# Side-chain replacements in a minibinder against a pyrophosphokinase

The target is 2-amino-4-hydroxy-6-hydroxymethyldihydropteridine pyrophosphokinase from Planctomycetota.

Target sequence: MSAIACIGLGSNLQDRRANIDGALVHIGRTPGITVLKVSQYHTTAPVGGPVGQPYFLNAAALLDTSLDARGLLSALLAIEHALGRDRSRELRHGPRIIDLDILLYGSAIVNEPGLRIPHPHLHERAFALAPLAELAPQMLHPELHQTIECLLANLPPGKMH

Starting binder, the first reference: QFKTEKDRLEFERKEMLDKIQAVFEEMAENGGMSNPEEYRKMNLKLDELAAELEKIRDKLEAQ

Co-folded model of the target and the binder:
């Protein structure tokens, strides 16, 4: 049995489009994962972090996966590492080659060390909600019981950038 | 020959996933992700196949 997972992709270092494209290729070639849909790529201002850091390119993807949530997380972390992300050298909230996040995993609610689903900040992040709403506007947030498009529409104006 | 409707639907689901994967691989190999026109064209095709997959998943859920 497979599940539908929603992931977020972000990059604000080097060739941002190439980084997201490369991540998608790695994801789609992972055994047990099929990429079903990919959003348009959105340019977004960084939230927090060092002054003057580059703008992000953000996207979302829907996956069909036979991996469980922990297996999916492990695969995404391995892809980040393969693309040259070194978390030990990153500034807090600073520039990153690639971010891959699990936003939703079916209707699951997971609260384990290093694994939180739905993503704890999904409901407050336009850069995740906007691309996800392109793909699955009617999908429900299992904790908040609101659709993705509803969560996006309810964001404060200062978070729509 | 399939023993159950569920087995038939699971086979159709796998065939649809294979079709989706083939479109994805074509997009990846032809630079479609980096080429906006090819990206848009292939993404529309993925949308169509994903919609068919959703119908199959709905039928499986009803089993």
């Amino acid at each position: 049995m497979s599940a539908i997972a929603c992931i977020g992709l972000g990059s604000n270092l080097q060739d941002r489009r190439a980084n997201i494209d490369g991540a998608l290729v790695h994801i789609g070639r992972t055994p047990g994962i099929t990429v079903l849909k990919v959003s348009q790529y959105h340019t977004t201002a960084p939230v927090g972090g060092p002054v003057g850091q580059p703008y992000f390119l953000n996207a979302a993807a829907l996956l069909d996966t036979s991996l469980d949530a922990r297996g999916l997380l492990s695969a995404l972390l391995a892809i980040e590492h393969a693309l040259g992300r070194d978390r030990s050298r990153e500034l807090r909230h600073g520039p990153r080659i690639i971010d891959l996040d699990i936003l939703l995993y079916g209707s699951a609610i997971v609260n384990e060390p290093g694994l939180r689903i739905p993503h704890p900040h999904l409901h407050e992040r336009a850069f995740a909600l906007a691309p996800l709403a392109e793909l699955a506007p009617q999908m429900l947030h299992p904790e908040l019981h609101q659709t993705i498009e509803c969560l996006l529409a309810n964001l404060p104006p200062g978070k729509m950038h | 020959q399939f023993k159950t409707e569920k087995d038939r639907l699971e086979f159709e689901r796998k065939e649809m996933l294979d079709k989706i994967q083939a479109v994805f691989e074509e997009m990846a190999e032809n630079g479609g992700m980096s080429n906006p026109e090819e990206y848009r064209k292939m993404n529309l095709k993925l949308d169509e196949l994903a919609a068919e997959l959703e119908k199959i998943r709905d039928k499986l859920e009803a089993q």

Every structure and outcome here comes from computer prediction, not from an assay.

1. The mutant p.Asp47Thr comes out far behind in the prediction. Asp47, in binder helix 2, only grazes target Lys37, yet the mutant cannot be placed reliably on the target. Losing a negative charge near that lysine may matter, as may threonine's poorer fit to a helix.

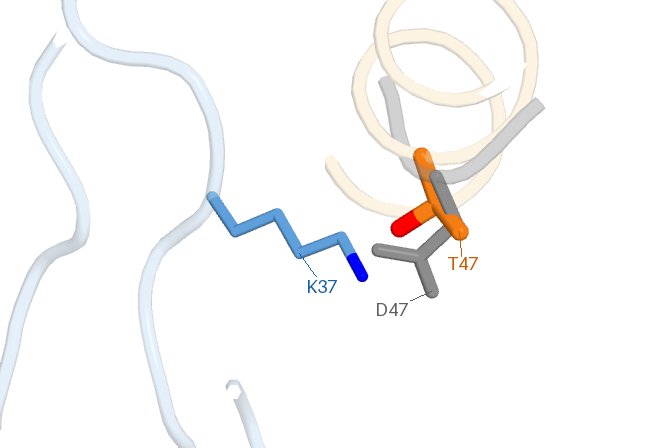
Binder replacement p.Asp47Thr near target Lys37, with the old side chain gray, the new one orange and target residues blue. These views use one predicted model apiece and draw its polar contacts as dashes; the text follows the consensus of the predictions, so the two can differ.

2. With p.Phe24Leu/p.Asp47Pro, the design falls far behind and has no dependable pose. Phe24, in binder helix 1, rests against target Leu24, Val25, Gly28 and Val35. Leucine offers this nonpolar patch less surface, and proline tends to break helices, so either could be responsible.

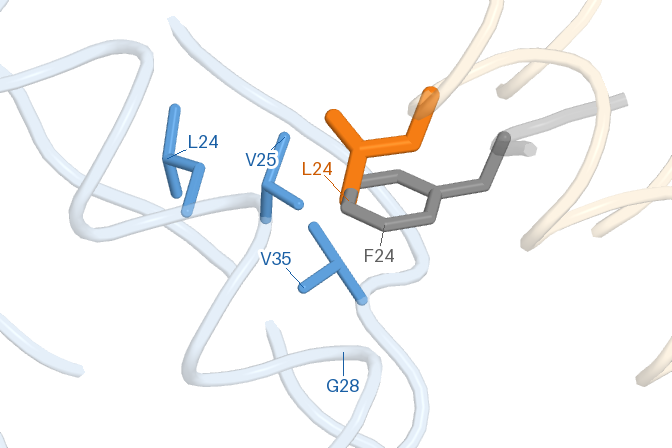
Replacement p.Phe24Leu with target Leu24, Val25, Gly28 and Val35.

3. The prediction puts p.Glu10Trp/p.Gln21Asp far behind, with its position uncertain. In binder helix 1, Glu10 only brushes target Met1, while Gln21 hydrogen-bonds to the backbone of target Gly28. Aspartate is shorter and cannot donate that bond, though the bulky tryptophan may also contribute.

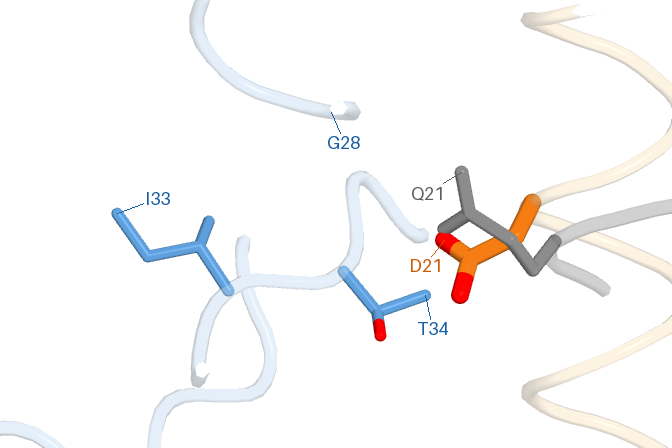
Replacement p.Gln21Asp with target Gly28, Ile33 and Thr34.

4. The pair p.Glu10Lys/p.Glu25His also trails by a wide margin and yields no reliable complex. Binder Glu25, in helix 1, forms a salt bridge with target Arg29 that histidine cannot reproduce. Its loss cannot be separated from the charge reversal at binder position 10.

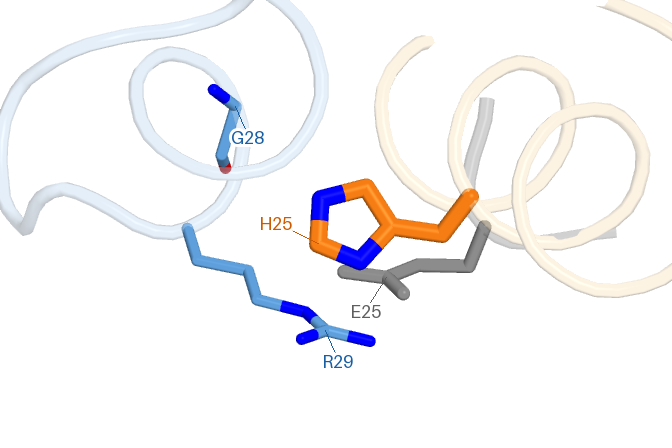
Replacement p.Glu25His with target Gly28 and Arg29.

5. Next, p.Leu17Val/p.Leu53Ile comes out far behind, again without a settled pose. Binder Leu17, in helix 1, lies against target Thr34 and Asp64, and binder Leu53, in helix 2, against target Leu36. Both new side chains branch close to the backbone, which may spoil the fit despite their nonpolar character.

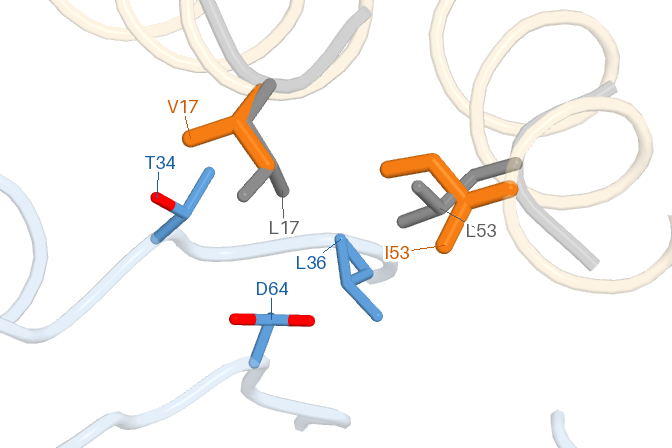
Replacements p.Leu17Val/p.Leu53Ile, laid onto the reference pose, with target Thr34, Leu36 and Asp64.

6. The mutant p.Ala28Met comes out ahead in the prediction and becomes the reference. Ala28, in binder helix 1, scarcely reaches target Val25 and Arg29. Methionine settles against that valine, and binder Met33 gains contact with target Arg17. The added packing apparently outweighs the loss of binder Phe24's contact with target Val25 and of the salt bridges from binder Arg13 and Glu25 to target Asp64 and Arg29, respectively.

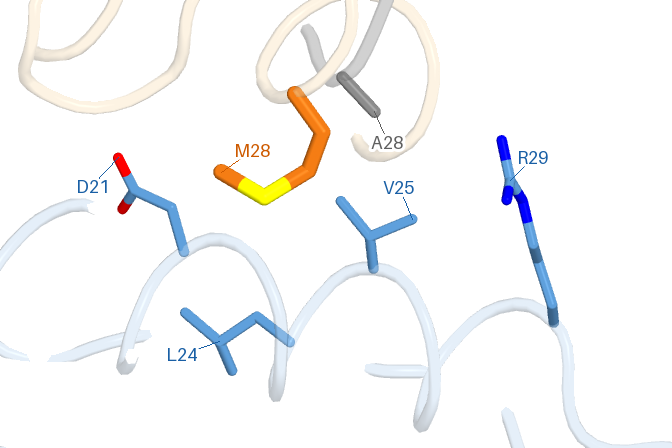
Replacement p.Ala28Met with target Asp21, Leu24, Val25 and Arg29.

7. With p.Tyr39Phe/p.Ala50Val, both in binder helix 2, the design moves ahead, and both replacements enter the reference. Tyr39 sits loosely by target Val38, Ser39 and Tyr41, whereas phenylalanine packs against Val38 and Tyr41. Valine keeps alanine's contact with target Lys37 and adds target Leu36. Either gain in nonpolar contact could explain the result.

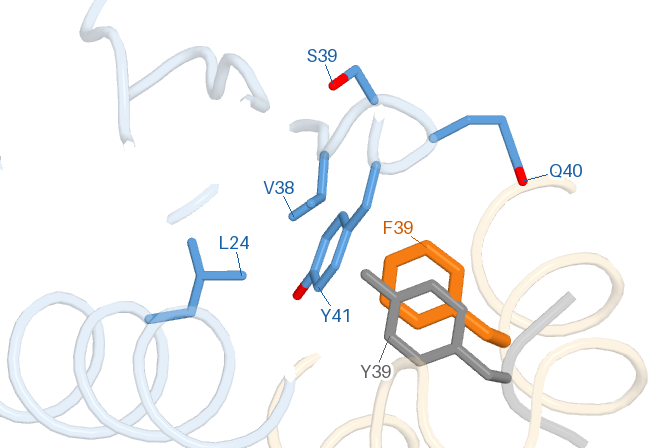
Replacement p.Tyr39Phe with target Leu24, Val38, Ser39, Gln40 and Tyr41.

8. The combination p.Leu17Val/p.Phe39Gln lands far behind. Valine retains target Thr34 but no longer reaches target Asp64. Glutamine trades the ring's packing against target Val38 and Tyr41 for a hydrogen bond to target Gln40, and binder Ile20 loses target Thr34. The new bond seems poor compensation for the lost packing.

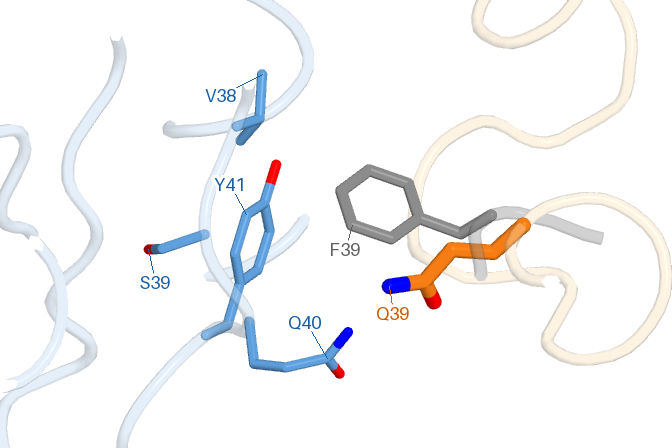
Replacement p.Phe39Gln with target Val38, Ser39, Gln40 and Tyr41.

9. The prediction places p.Phe39Tyr/p.Leu44Gly ahead, making it the reference. The restored tyrosine hydrogen-bonds to the backbone of target Val38 and lies against target Ser39 and Gln40, while binder Asn43 loses its bond to that backbone. In the binder's loop, Met33 now packs against target Val38 and moves its backbone hydrogen bond from target Asp21 to Arg17. Position 44, in binder helix 2, has no lasting target contact before or after, so any effect of glycine is probably indirect. Neither replacement can be credited alone.

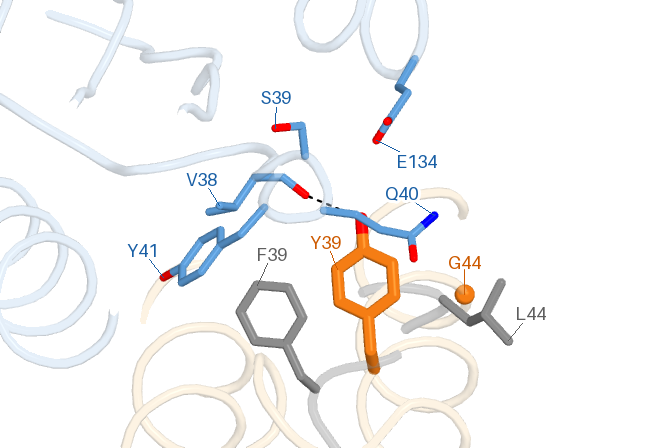
Replacements p.Phe39Tyr/p.Leu44Gly with target Val38, Ser39, Gln40, Tyr41 and Glu134.

10. The mutant p.Glu25Met/p.Asp58Ala comes out behind. Neither original residue holds a steady target contact in the reference, and alanine, in binder helix 2, adds none. Methionine reaches target Arg29, but binder Met33, Tyr39 and Val50 lose contacts with target Arg17, Ser39 and Lys37, respectively.

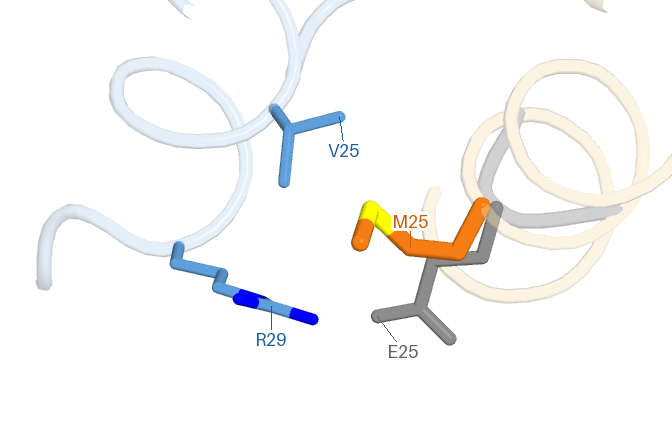
Replacement p.Glu25Met with target Val25 and Arg29.

11. On its own, p.Glu25Met also falls behind. Methionine again rests against target Arg29 with no other contact changing, so the contacts do not explain the result. Glutamate's charge may suit the arginine's surroundings even without a persistent salt bridge.

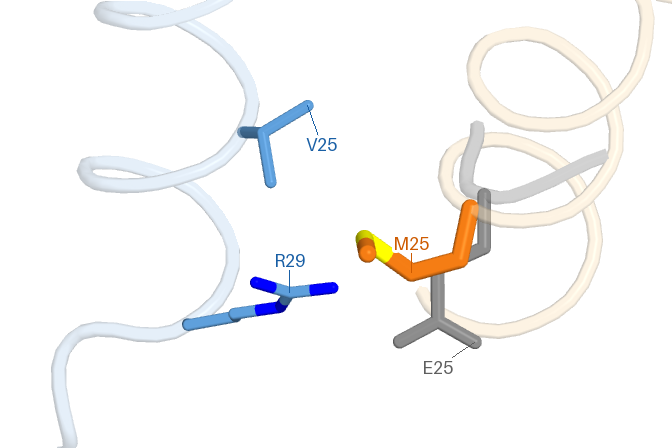
The single replacement p.Glu25Met with target Val25 and Arg29.

12. The replacement p.Asn43Asp, in binder helix 2, leaves the design far behind. Both side chains only graze target Val38, but binder Phe24 loses that valine, and binder Met33 and Arg57 lose hydrogen bonds involving backbone atoms to target Arg17 and Ser2. Aspartate may be unwelcome because it puts a negative charge near the target backbone and cannot donate a hydrogen bond.

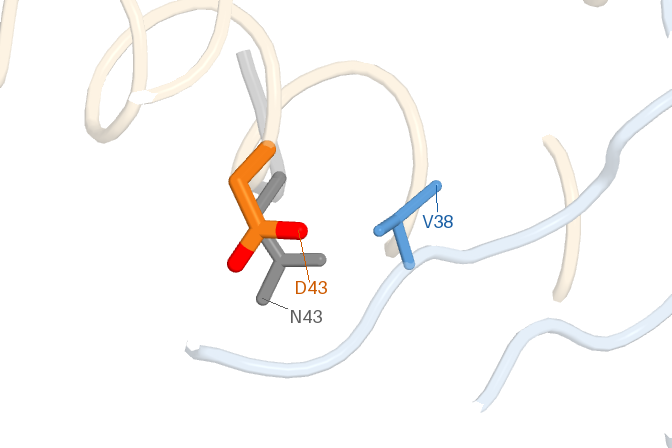
Replacement p.Asn43Asp beside target Val38.

13. With p.Tyr39Leu/p.Arg57Phe, the prediction drops far behind. Leucine packs against target Val38 and Gln40 but lacks tyrosine's hydrogen bond. Arg57, in binder helix 2, hydrogen-bonds to target Ser2, lies against target Ile4 and pairs with target Asp64; phenylalanine keeps none of this. Binder Phe24 and Met28 also lose packing. The missing polar anchors are a plausible cause.

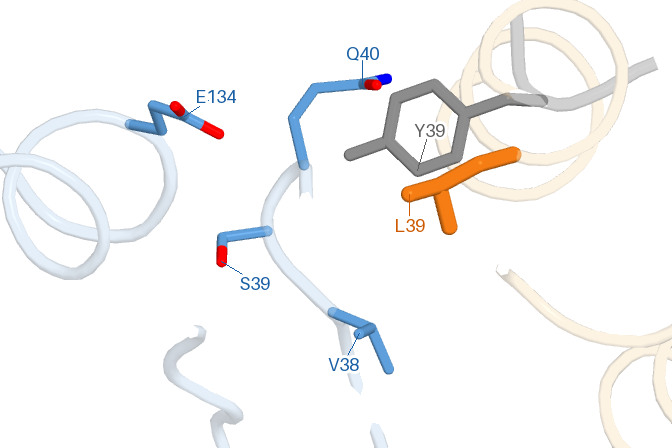
Replacement p.Tyr39Leu with target Val38, Ser39, Gln40 and Glu134.

14. The pair p.Arg13Lys/p.Glu25Met finishes behind. Arg13, in binder helix 1, only skims target Ser2 and Asp64, whereas lysine hydrogen-bonds to the serine. Methionine meets target Arg29, while binder Tyr39 loses target Ser39 and binder Leu60 loses target Met1. Given mutant 11, the methionine could account for the decline.

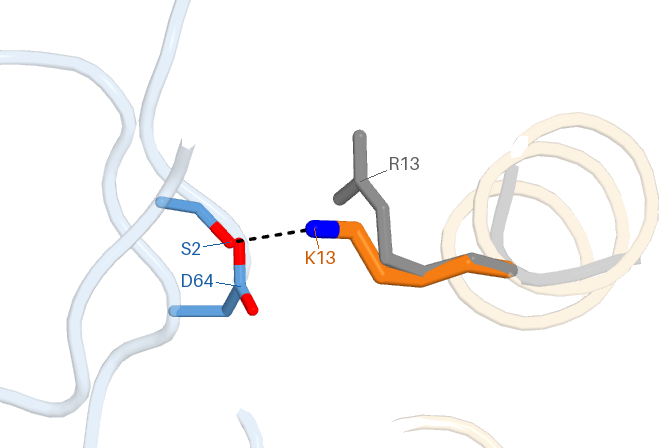
Replacement p.Arg13Lys with target Ser2 and Asp64.

15. The mutant p.Leu17Asn/p.Phe24Ile comes out far behind in the prediction. Asparagine hydrogen-bonds to target Thr34 but gives up target Asp64. Of the ring's partners, target Leu24, Val35 and Val38, isoleucine keeps only Val35. Binder Glu25 regains its salt bridge, but binder Val50, Leu53 and Leu60 all lose contacts, suggesting that the poorer fit spreads to helix 2.

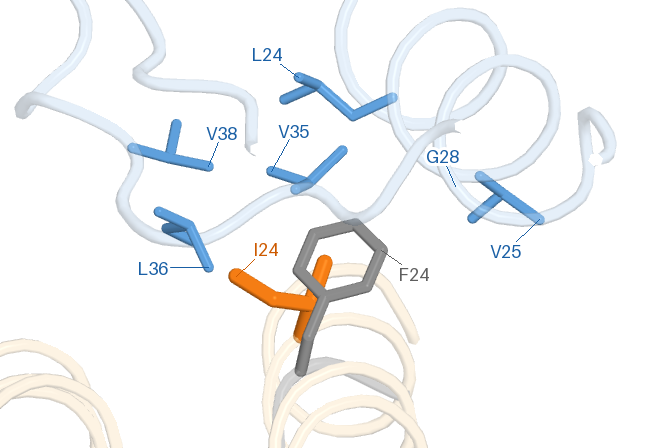
Replacement p.Phe24Ile with target Leu24, Val25, Gly28, Val35, Leu36 and Val38.

16. Combining p.Tyr39Phe/p.Leu53Arg puts the design far behind. Phenylalanine touches target Val38 but cannot hydrogen-bond to it. The new arginine abandons leucine's partner, target Leu36, for a salt bridge with target Asp64, and binder Arg57 loses its bonds to target Ser2. Since phenylalanine is tolerated in mutant 7, arginine is the likelier cause, although it is not tested alone.

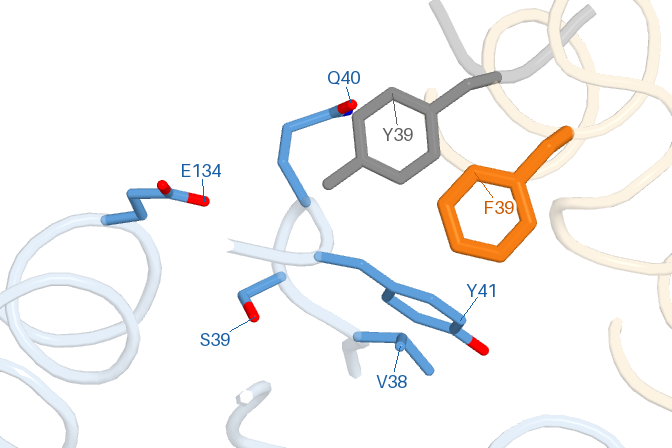
Replacement p.Tyr39Phe with target Val38, Ser39, Gln40, Tyr41 and Glu134.

17. The prediction leaves p.Arg13Tyr/p.Leu17His far behind. Tyrosine hydrogen-bonds to target Asp64, and histidine adds bonds to target Thr34 and Asp64 while preserving leucine's packing. Farther away, binder Met33 loses target Arg17 and Val38, and binder Tyr39 shifts its backbone bond from target Val38 to Ser39. The new rings may gain local bonds at the expense of the overall fit.

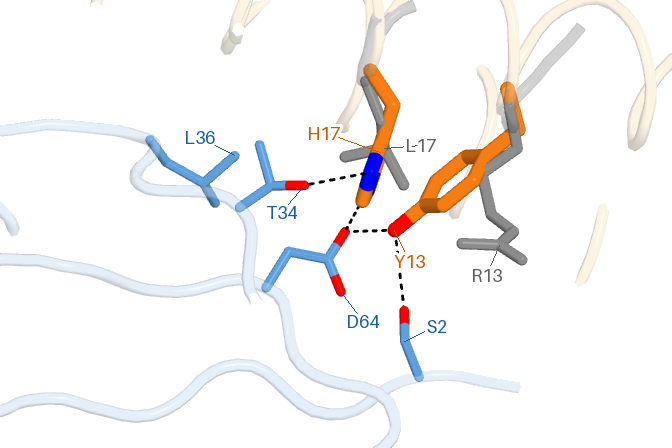
Replacements p.Arg13Tyr/p.Leu17His with target Ser2, Thr34, Leu36 and Asp64.

18. The single replacement p.Asp47Ser comes out behind. In this reference, binder Asp47 forms a salt bridge with target Lys37, which serine scarcely touches. Binder Phe24 and Met33 also lose target Val38. Together with mutant 1, this suggests that the negative charge is useful here.

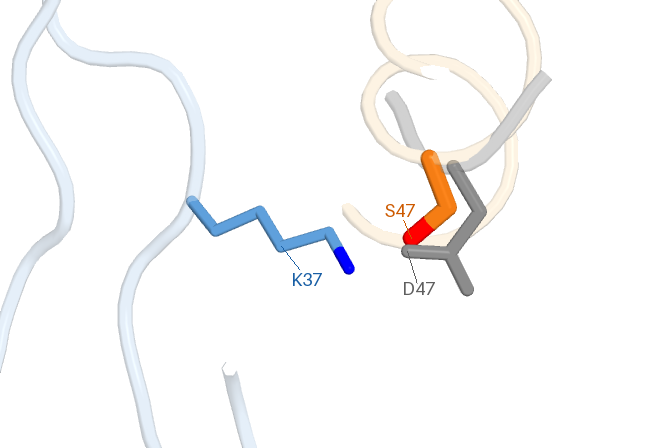
Replacement p.Asp47Ser beside target Lys37.

19. Alone, p.Arg13Lys comes out about level, and the reference stands. Lysine keeps the positive charge and turns a glancing contact into a hydrogen bond with target Ser2, without evident benefit. This supports methionine as the cause of the decline in mutant 14.

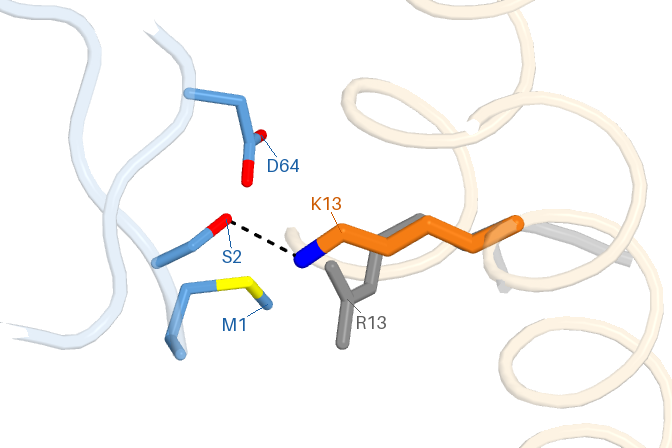
Replacement p.Arg13Lys with target Met1, Ser2 and Asp64.

The best design overall is mutant 9, which carries p.Ala28Met/p.Leu44Gly/p.Ala50Val relative to the start, with Tyr39 restored. It comes out far ahead of the starting binder, and its interface is predicted with confidence.

Final binder: QFKTEKDRLEFERKEMLDKIQAVFEEMMENGGMSNPEEYRKMNGKLDELVAELEKIRDKLEAQ

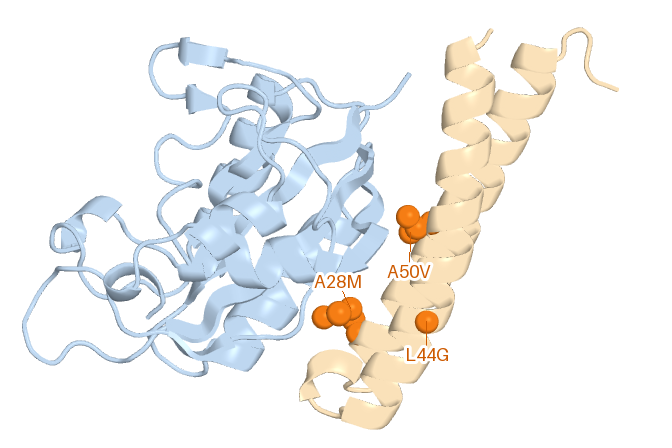
The final complex, with the target pale blue, the binder pale orange and side chains that differ from the start as orange spheres.

The predictions favor a binder that covers two nonpolar patches. Binder Phe24, Met28 and Met33 supply a ring and long, flexible side chains for the surface around target Leu24, Val25, Val35, Val38 and Tyr41. Binder Leu17, Ile20, Val50 and Leu53 supply aliphatic packing around target Thr34 and Leu36, and binder Leu60 covers target Met1. Of these, only Met28 has a gain demonstrated by a single replacement.

The favored polar partners are binder Gln21 for the backbone of target Gly28, Asp47 for target Lys37, and Arg57 for target Ser2 and Asp64. Binder position 39 appears to suit an aromatic ring, with tyrosine also bonding to the backbone of target Val38. Position 13 accepts arginine or lysine.

The predictions argue against aspartate at binder position 43, methionine at 25 and loss of the acid at 47. Less certainly, because the evidence comes from paired replacements, they disfavor shrinking Phe24, removing Arg57, and putting polar or β-branched residues at 17 and 53. An added hydrogen bond or salt bridge offers little predicted benefit when packing is lost elsewhere.